Designing a minibinder against 5-formyltetrahydrofolate cyclo-ligase

Target, from Pseudomonadota: MDKKSERARVLKERNALSTAKRGELNHALCSFLSDFLDSVKVQTIGAFLPIGSEPDISEVLKNWLRAGAARQVFLPVTEGKTMRFAFWDPAKPLKIGRFSVPEPTSDLFSEPPLLLVPCVALNKQGYRLGYGAGYYDRYLAACAEKPFTVGICFSEFCGLDFEAQTFDAKLNAVISDSGFSRF

Starting binder: QSSLEQLSPEEYRRVRRLMSEFLDRYAPPAGSRGEVVYFLDRLAAFLEKHNIDYNAGFRILAEVVRERRQ

This is the structural model for those sequences.
Amino acid sequence: MDKKSERARVLKERNALSTAKRGELNHALCSFLSDFLDSVKVQTIGAFLPIGSEPDISEVLKNWLRAGAARQVFLPVTEGKTMRFAFWDPAKPLKIGRFSVPEPTSDLFSEPPLLLVPCVALNKQGYRLGYGAGYYDRYLAACAEKPFTVGICFSEFCGLDFEAQTFDAKLNAVISDSGFSRF
Amino acid sequence: QSSLEQLSPEEYRRVRRLMSEFLDRYAPPAGSRGEVVYFLDRLAAFLEKHNIDYNAGFRILAEVVRERRQ
């Protein structure tokens, strides 16, 4: 199955999840993510706020920030074909960026050592299927020191058979509603 | 497959004691990719040695970390 067909299939299925089923999966995923973030003791992370039918980790991020004064979250900001991670203060308004993605207005940028990466799907080898614009792939290729990458994806869309291409980013791990796994 | 295993109260106490020991031994702040990988590799080896489910290990370790913050 090629990536374009697989992306379309997964997005259709993810969009069709009932509110009750999505809530169930999202709750389990967020529980595992919260446990992971507290266990690893990292203070600075790159993350995302959900768009469309993505897993919604926003409450995990807010709770994690509240539990530690030194903790920081950076969110993606895009300009042209480039992406950077800007400091997020949850008390400040976001602007709407490319693809209707909310973006912080901060001019404080970082290359966080741990990155939570939204995935449409993941194959068995840990290659991410995104939305097709390549922002994460280019960001990771350009990093002088690559972060530890954790894909965020519902488990039914993990372990798929699509074939990765030369520039596709391979992630280090995934957190899903089934828990944590390394690639 | 089930995403959670229920532990008996005795097994929970055992795992909790072990996770506290792990944290005492291997708890540097993770500031870089290498430090995160090191920590995760040490945790995985410890969980295998003691026959602890990975997700239960993360959950109970997180509980210990949260309690120590208070």
């Amino acid at each position: 199955m090629d990536k374009k067909s697989e992306r379309a299939r997964v997005l259709k299925e993810r969009n069709a999840l009932s509110t009750a089923k999505r809530g169930e999966l999202n709750h389990a995923l967020c529980s595992f993510l919260s446990d992971f973030l507290d266990s690893v003791k990292v203070q600075t992370i790159g993350a995302f706020l959900p768009i469309g039918s993505e897993p919604d980790i926003s409450e995990v991020l807010k709770n994690w920030l509240r539990a530690g004064a030194a903790r920081q979250v950076f969110l993606p900001v895009t300009e042209g074909k480039t992406m950077r991670f800007a400091f997020w203060d949850p008390a400040k308004p976001l602007k709407i960026g490319r693809f209707s993605v909310p973006e912080p207005t901060s001019d404080l940028f970082s290359e966080p050592p741990l990155l939570l990466v939204p995935c449409v799907a993941l194959n068995k080898q840990g290659y991410r299927l995104g939305y097709g614009a390549g922002y994460y792939d280019r960001y990771l290729a350009a990093c002088a020191e690559k972060p530890f990458t954790v894909g965020i994806c519902f488990s039914e869309f993990c372990g798929l058979d699509f074939e990765a291409q030369t520039f596709d980013a391979k992630l280090n791990a995934v957190i899903s509603d089934s828990g944590f796994s390394r690639f | 497959q089930s995403s959670l295993e229920q532990l008996s109260p005795e097994e929970y106490r055992r795992v909790r004691r072990l996770m506290s020991e792990f944290l005492d031994r291997y708890a540097p702040p993770a500031g870089s990719r290498g430090e995160v990988v090191y920590f995760l590799d040490r945790l995985a080896a410890f969980l295998e040695k003691h026959n602890i489910d990975y997700n239960a290990g993360f959950r109970i370790l997180a509980e210990v970390v949260r309690e120590r913050r208070q």

All structures and binding effects described here are computed, not measured.

1. The binder's F39, in helix 2, rests against target S39 and V40. Would F39L change how strongly it binds? Yes, it is predicted to bind more strongly, and this becomes the working design. Leucine keeps the V40 contact, while binder A27 and A30 gain backbone hydrogen bonds to target K41. The smaller side chain may let that binder loop settle closer.

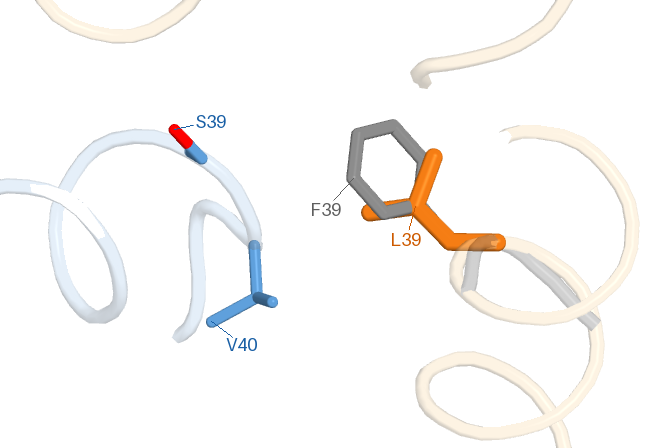
F39L beside target S39 and V40, with the old side chain gray, the new one orange and target residues blue. Throughout, dashed lines are the polar contacts of just the one model drawn; the text follows the consensus of the predictions, so the two can differ.

2. Suppose S3D/L61R/R66H were introduced. Binder S3 has no lasting contact, L61 touches target S39, and R66 hydrogen-bonds to target S34 and forms salt bridges with D35 and D38. What would happen to binding? It would probably weaken greatly. No reliable bound arrangement emerges. Histidine, shorter and mostly neutral, seems a poor replacement beside two aspartates, but any of the edits could be responsible.

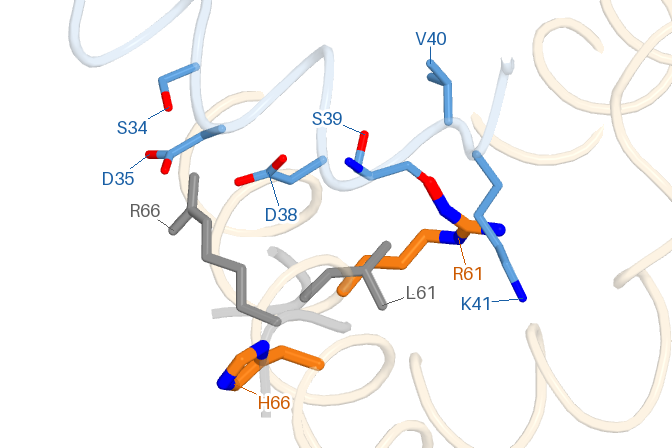
R66H and L61R with target S34, D35, D38 and S39.

3. Binder A44 makes no regular contact, and F58, in helix 3, lies against target F36, S39 and F180. Would A44E/F58M be a step backward? No, the prediction is a step forward, and both edits join the working design. E44 forms a salt bridge with target R182, while M58 keeps both aromatic contacts and the backbone hydrogen bond to S39. The added charge pair, methionine's flexibility or both could explain the gain.

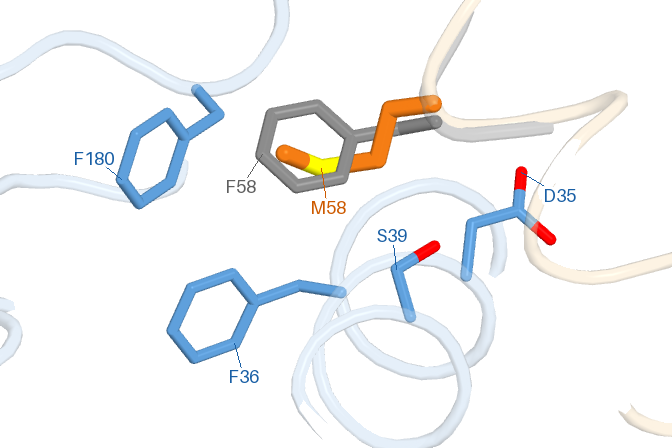
F58M among target D35, F36, S39 and F180.

4. Binder N55 touches target F32 and hydrogen-bonds to the backbone of S178. How is predicted binding affected by N55F? Negatively. The ring meets target G179 instead, and binder A62 loses its backbone hydrogen bond to target S39. Phenylalanine cannot replace asparagine's hydrogen bonding, which suggests that this spot needs a polar group despite its aromatic neighbours.

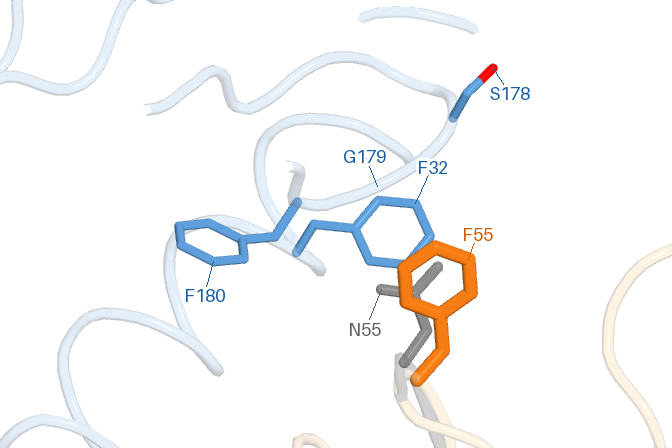
N55F near target F32, S178, G179 and F180.

5. Binder Y26 has no lasting contact, R33 lies along target P147 and F148, and V37 also touches F148. Is Y26M/R33Y/V37E harmful or helpful? Harmful, according to the prediction. M26 reaches target K41 and E37 still touches F148, but Y33 loses hold, and binder L40 parts from target V40. Less cover on this hydrophobic patch, with a charge placed beside it, may account for the decline.

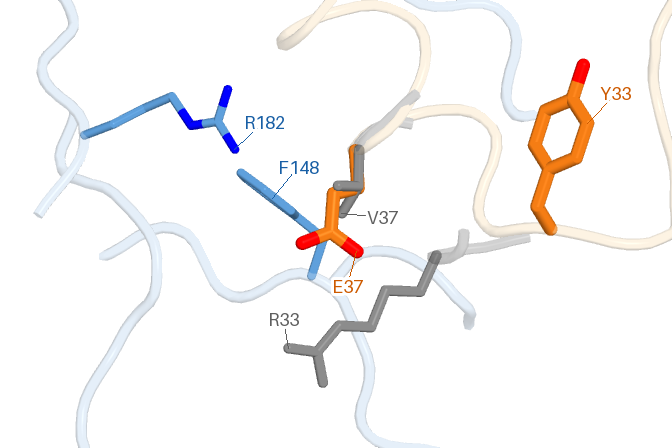
R33Y and V37E near target F148 and R182, with the old binder superimposed on the new pose.

6. Binder R59 sits against target D35. Would R59K help or hurt the interaction? It is expected to hurt. Lysine keeps both the positive charge and the D35 contact, so the contacts do not explain the loss.

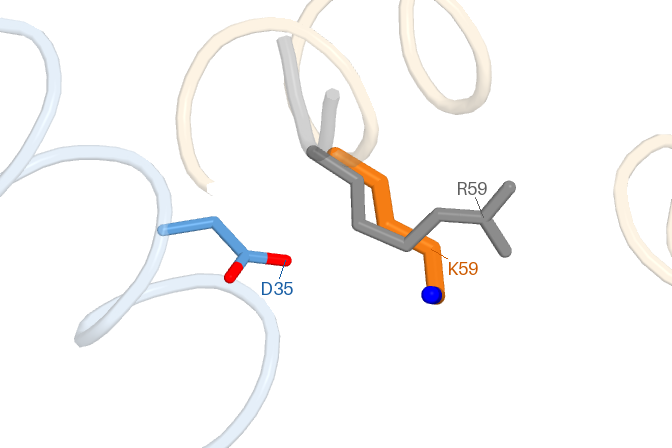
R59K beside target D35.

7. Binder A30 shares a backbone hydrogen bond with target K41, R33 covers target P147 and F148, and A62 touches target D35 while its backbone bonds to S39. Would A30H/R33T/A62G alter binding? Yes, it is predicted to be much weaker. T33 keeps that packing and adds hydrogen bonds to the backbone of target P113 and K146. However, H30 loses K41, G62 loses D35, and binder R66 no longer bonds to target S34. Glycine may also loosen helix 3, though no single edit can be blamed.

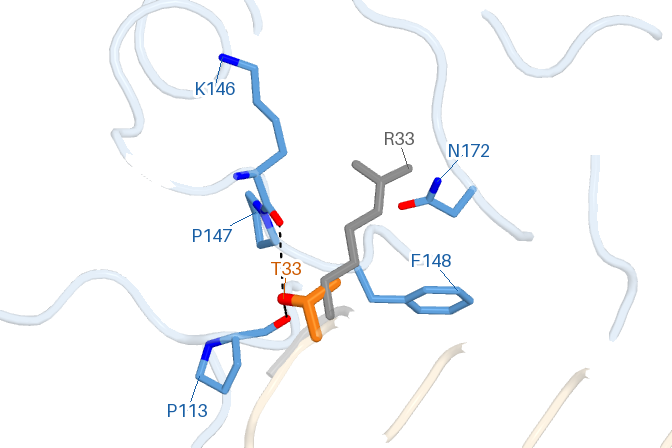
R33T with target P113, K146, P147, F148 and N172.

8. Suppose A62L alone were introduced, where the binder's alanine meets target D35 and S39. What would happen to binding? It would probably fall sharply. The computation finds no convincing placement for the binder. The two chains seem to approach so closely here that leucine has no room.

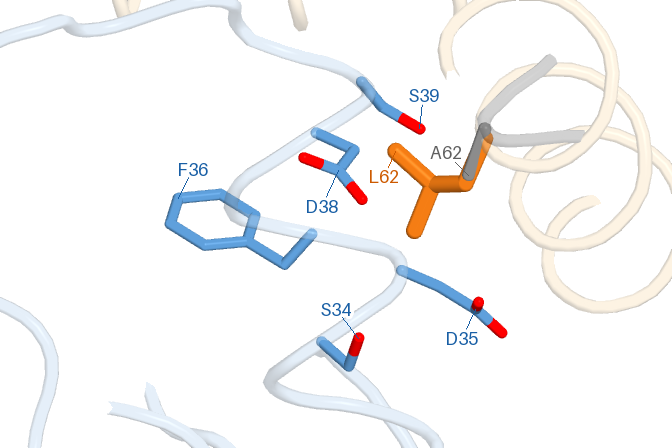
A62L near target S34, D35, F36, D38 and S39, with the variant superimposed on the earlier design's pose.

9. Binder S32, in a loop, only grazes target P113, while D41 forms a salt bridge with target R182. Would S32L/D41W be a step backward? Yes, modelled binding worsens greatly. Neither new residue finds a stable partner. Binder R33 trades target F148 for a salt bridge with E145, and binder L40 and M58 lose target V40 and F180, respectively. Removing the acid beside R182 may shift helix 2, although S32L could contribute.

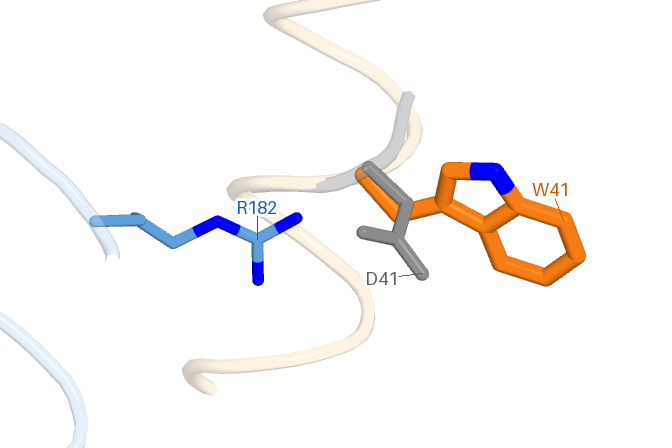
D41W beside target R182.

10. In helix 3, binder L61 touches target S39 and V65 touches target K41. How is predicted binding affected by L61T/V65E? Negatively. Both contacts remain, and E65 even adds a salt bridge with K41, so the contacts offer no clear cause. An exposed charge pair may be worth too little to offset replacing two hydrophobic side chains with polar ones.

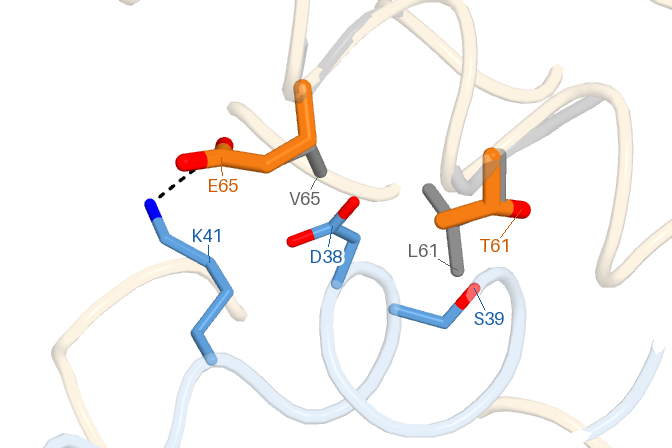
V65E and L61T with target D38, S39 and K41.

11. Is L61Y, on its own at that same contact with target S39, harmful or helpful? Harmful, the model suggests. Tyrosine still touches S39, and binder V36 gains target V40. But binder L40 loses V40, and M58 loses both target F36 and its backbone bond to S39. The bulky ring probably displaces its neighbours.

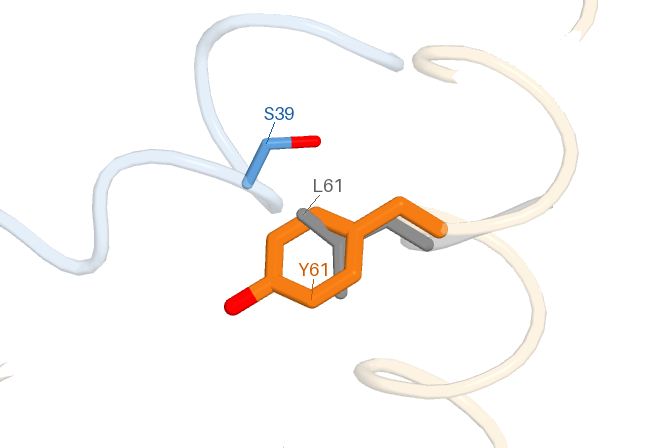
L61Y beside target S39.

12. Binder P29 just brushes target K41, while L40 nestles among target F36, V40, F148, F180 and R182. Would P29E/L40I help or hurt? Neither, really: predicted binding is about the same, and the working design stays. I40 keeps all of leucine's partners, and E29 lies against target K41 and hydrogen-bonds to Q43. Binder M58 gains target F32, but hydrogen bonds to target S178 and S39 disappear, so gains and losses may cancel.

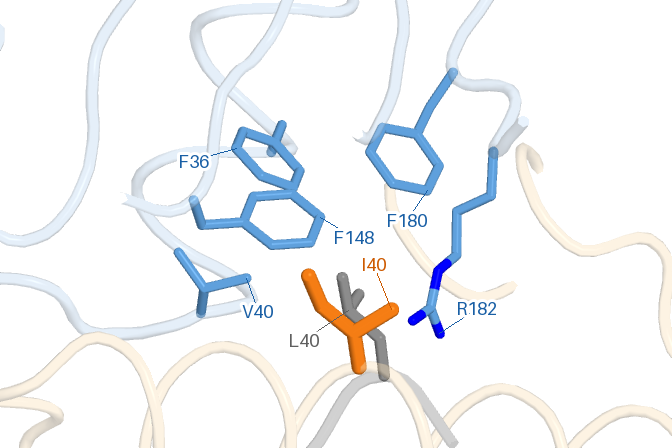
L40I among target F36, V40, F148, F180 and R182.

13. Binder L40 fills that hydrophobic site, Y54 touches target F180, and A62 sits against target D35. Would L40Y/Y54W/A62D change binding? Yes, it is expected to be far weaker. No dependable complex is found. Tyrosine may overfill the site, and aspartate would bring bulk and a like charge next to D35, but the three edits cannot be separated.

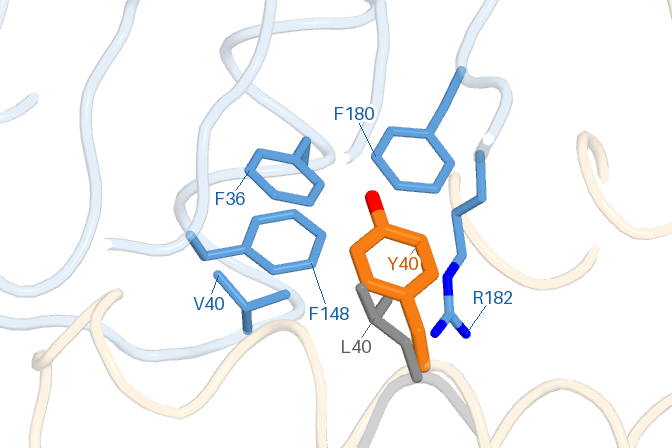
L40Y among target F36, V40, F148, F180 and R182, with the variant superimposed on the earlier design's pose.

14. Suppose V15T/V36I/Y54H were introduced. Binder V15, in helix 1, has no lasting contact, V36 touches target F148, and Y54 touches target F180. What would happen to binding? It would likely improve, and all three edits enter the working design. I36 keeps F148 and also reaches target V42, while T15 and H54 make no regular contact. Isoleucine's extra carbon plausibly fills a hydrophobic gap, though its share of the gain is untested.

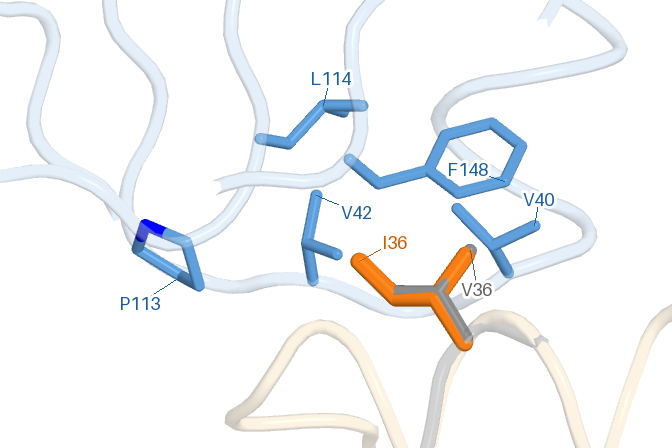
V36I with target V40, V42, P113, L114 and F148.

15. Binder R59 lies against target D35, and R66 engages target S34, D35 and D38. Would R59K/R66Q be a step backward? Yes, predicted binding worsens. K59 still touches D35, but Q66 holds only D38, with a hydrogen bond and no salt bridge. The binder loop's bonds to target K41 and L40's contact with target V40 also vanish. Losing a positive charge beside the acids probably matters, though R59K was already unfavorable alone.

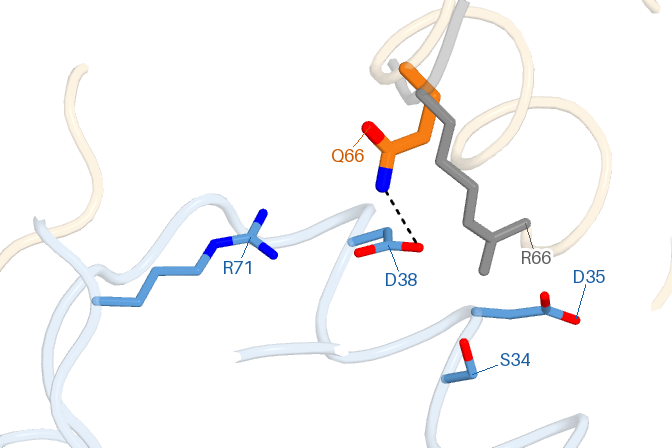
R66Q with target S34, D35, D38 and R71.

The best design comes from step 14. It carries V15T/V36I/F39L/A44E/Y54H/F58M and is predicted to bind far better than the starting binder, with a confidently modelled interface.

Final binder: QSSLEQLSPEEYRRTRRLMSEFLDRYAPPAGSRGEIVYLLDRLEAFLEKHNIDHNAGMRILAEVVRERRQ

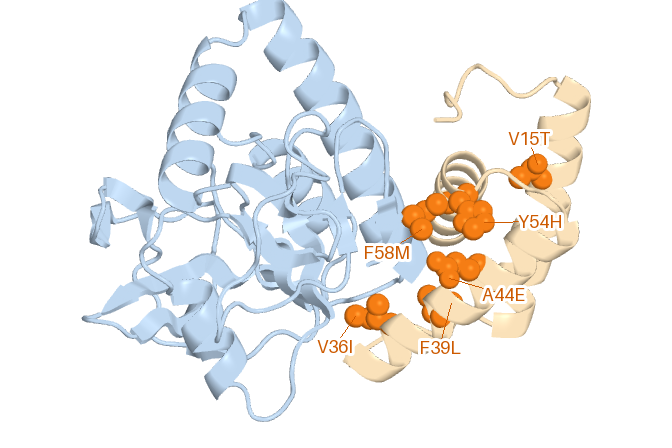
The final complex, with the target pale blue, the binder pale orange and side chains that differ from the start as orange spheres.

The predictions favor moderately sized hydrophobic side chains over the target patch formed by F36, V40, V42, F148 and F180. Binder L40 is central, with isoleucine apparently tolerated there, and I36, V37, L39 and M58 surround it. Binder R33 extends this cover across target P147 and F148.

Around that patch, they favor acids at binder positions 41 and 44 facing target R182, and arginines at 59, 66 and 69 along target D35 and D38. Binder N55 supplies hydrogen bonds to the target backbone at S178 and F180, and the backbone of binder A27 and A30 holds target K41. In helix 3, alanine at 62 and leucine at 61 suit the close approach to target S39.

The single edits argue against aromatic rings at binder positions 55 and 61, leucine's bulk at 62, and lysine at 59. Less directly, the combined edits warn against removing the charges at binder positions 41 and 66, or adding a peripheral salt bridge at the expense of hydrophobic side chains.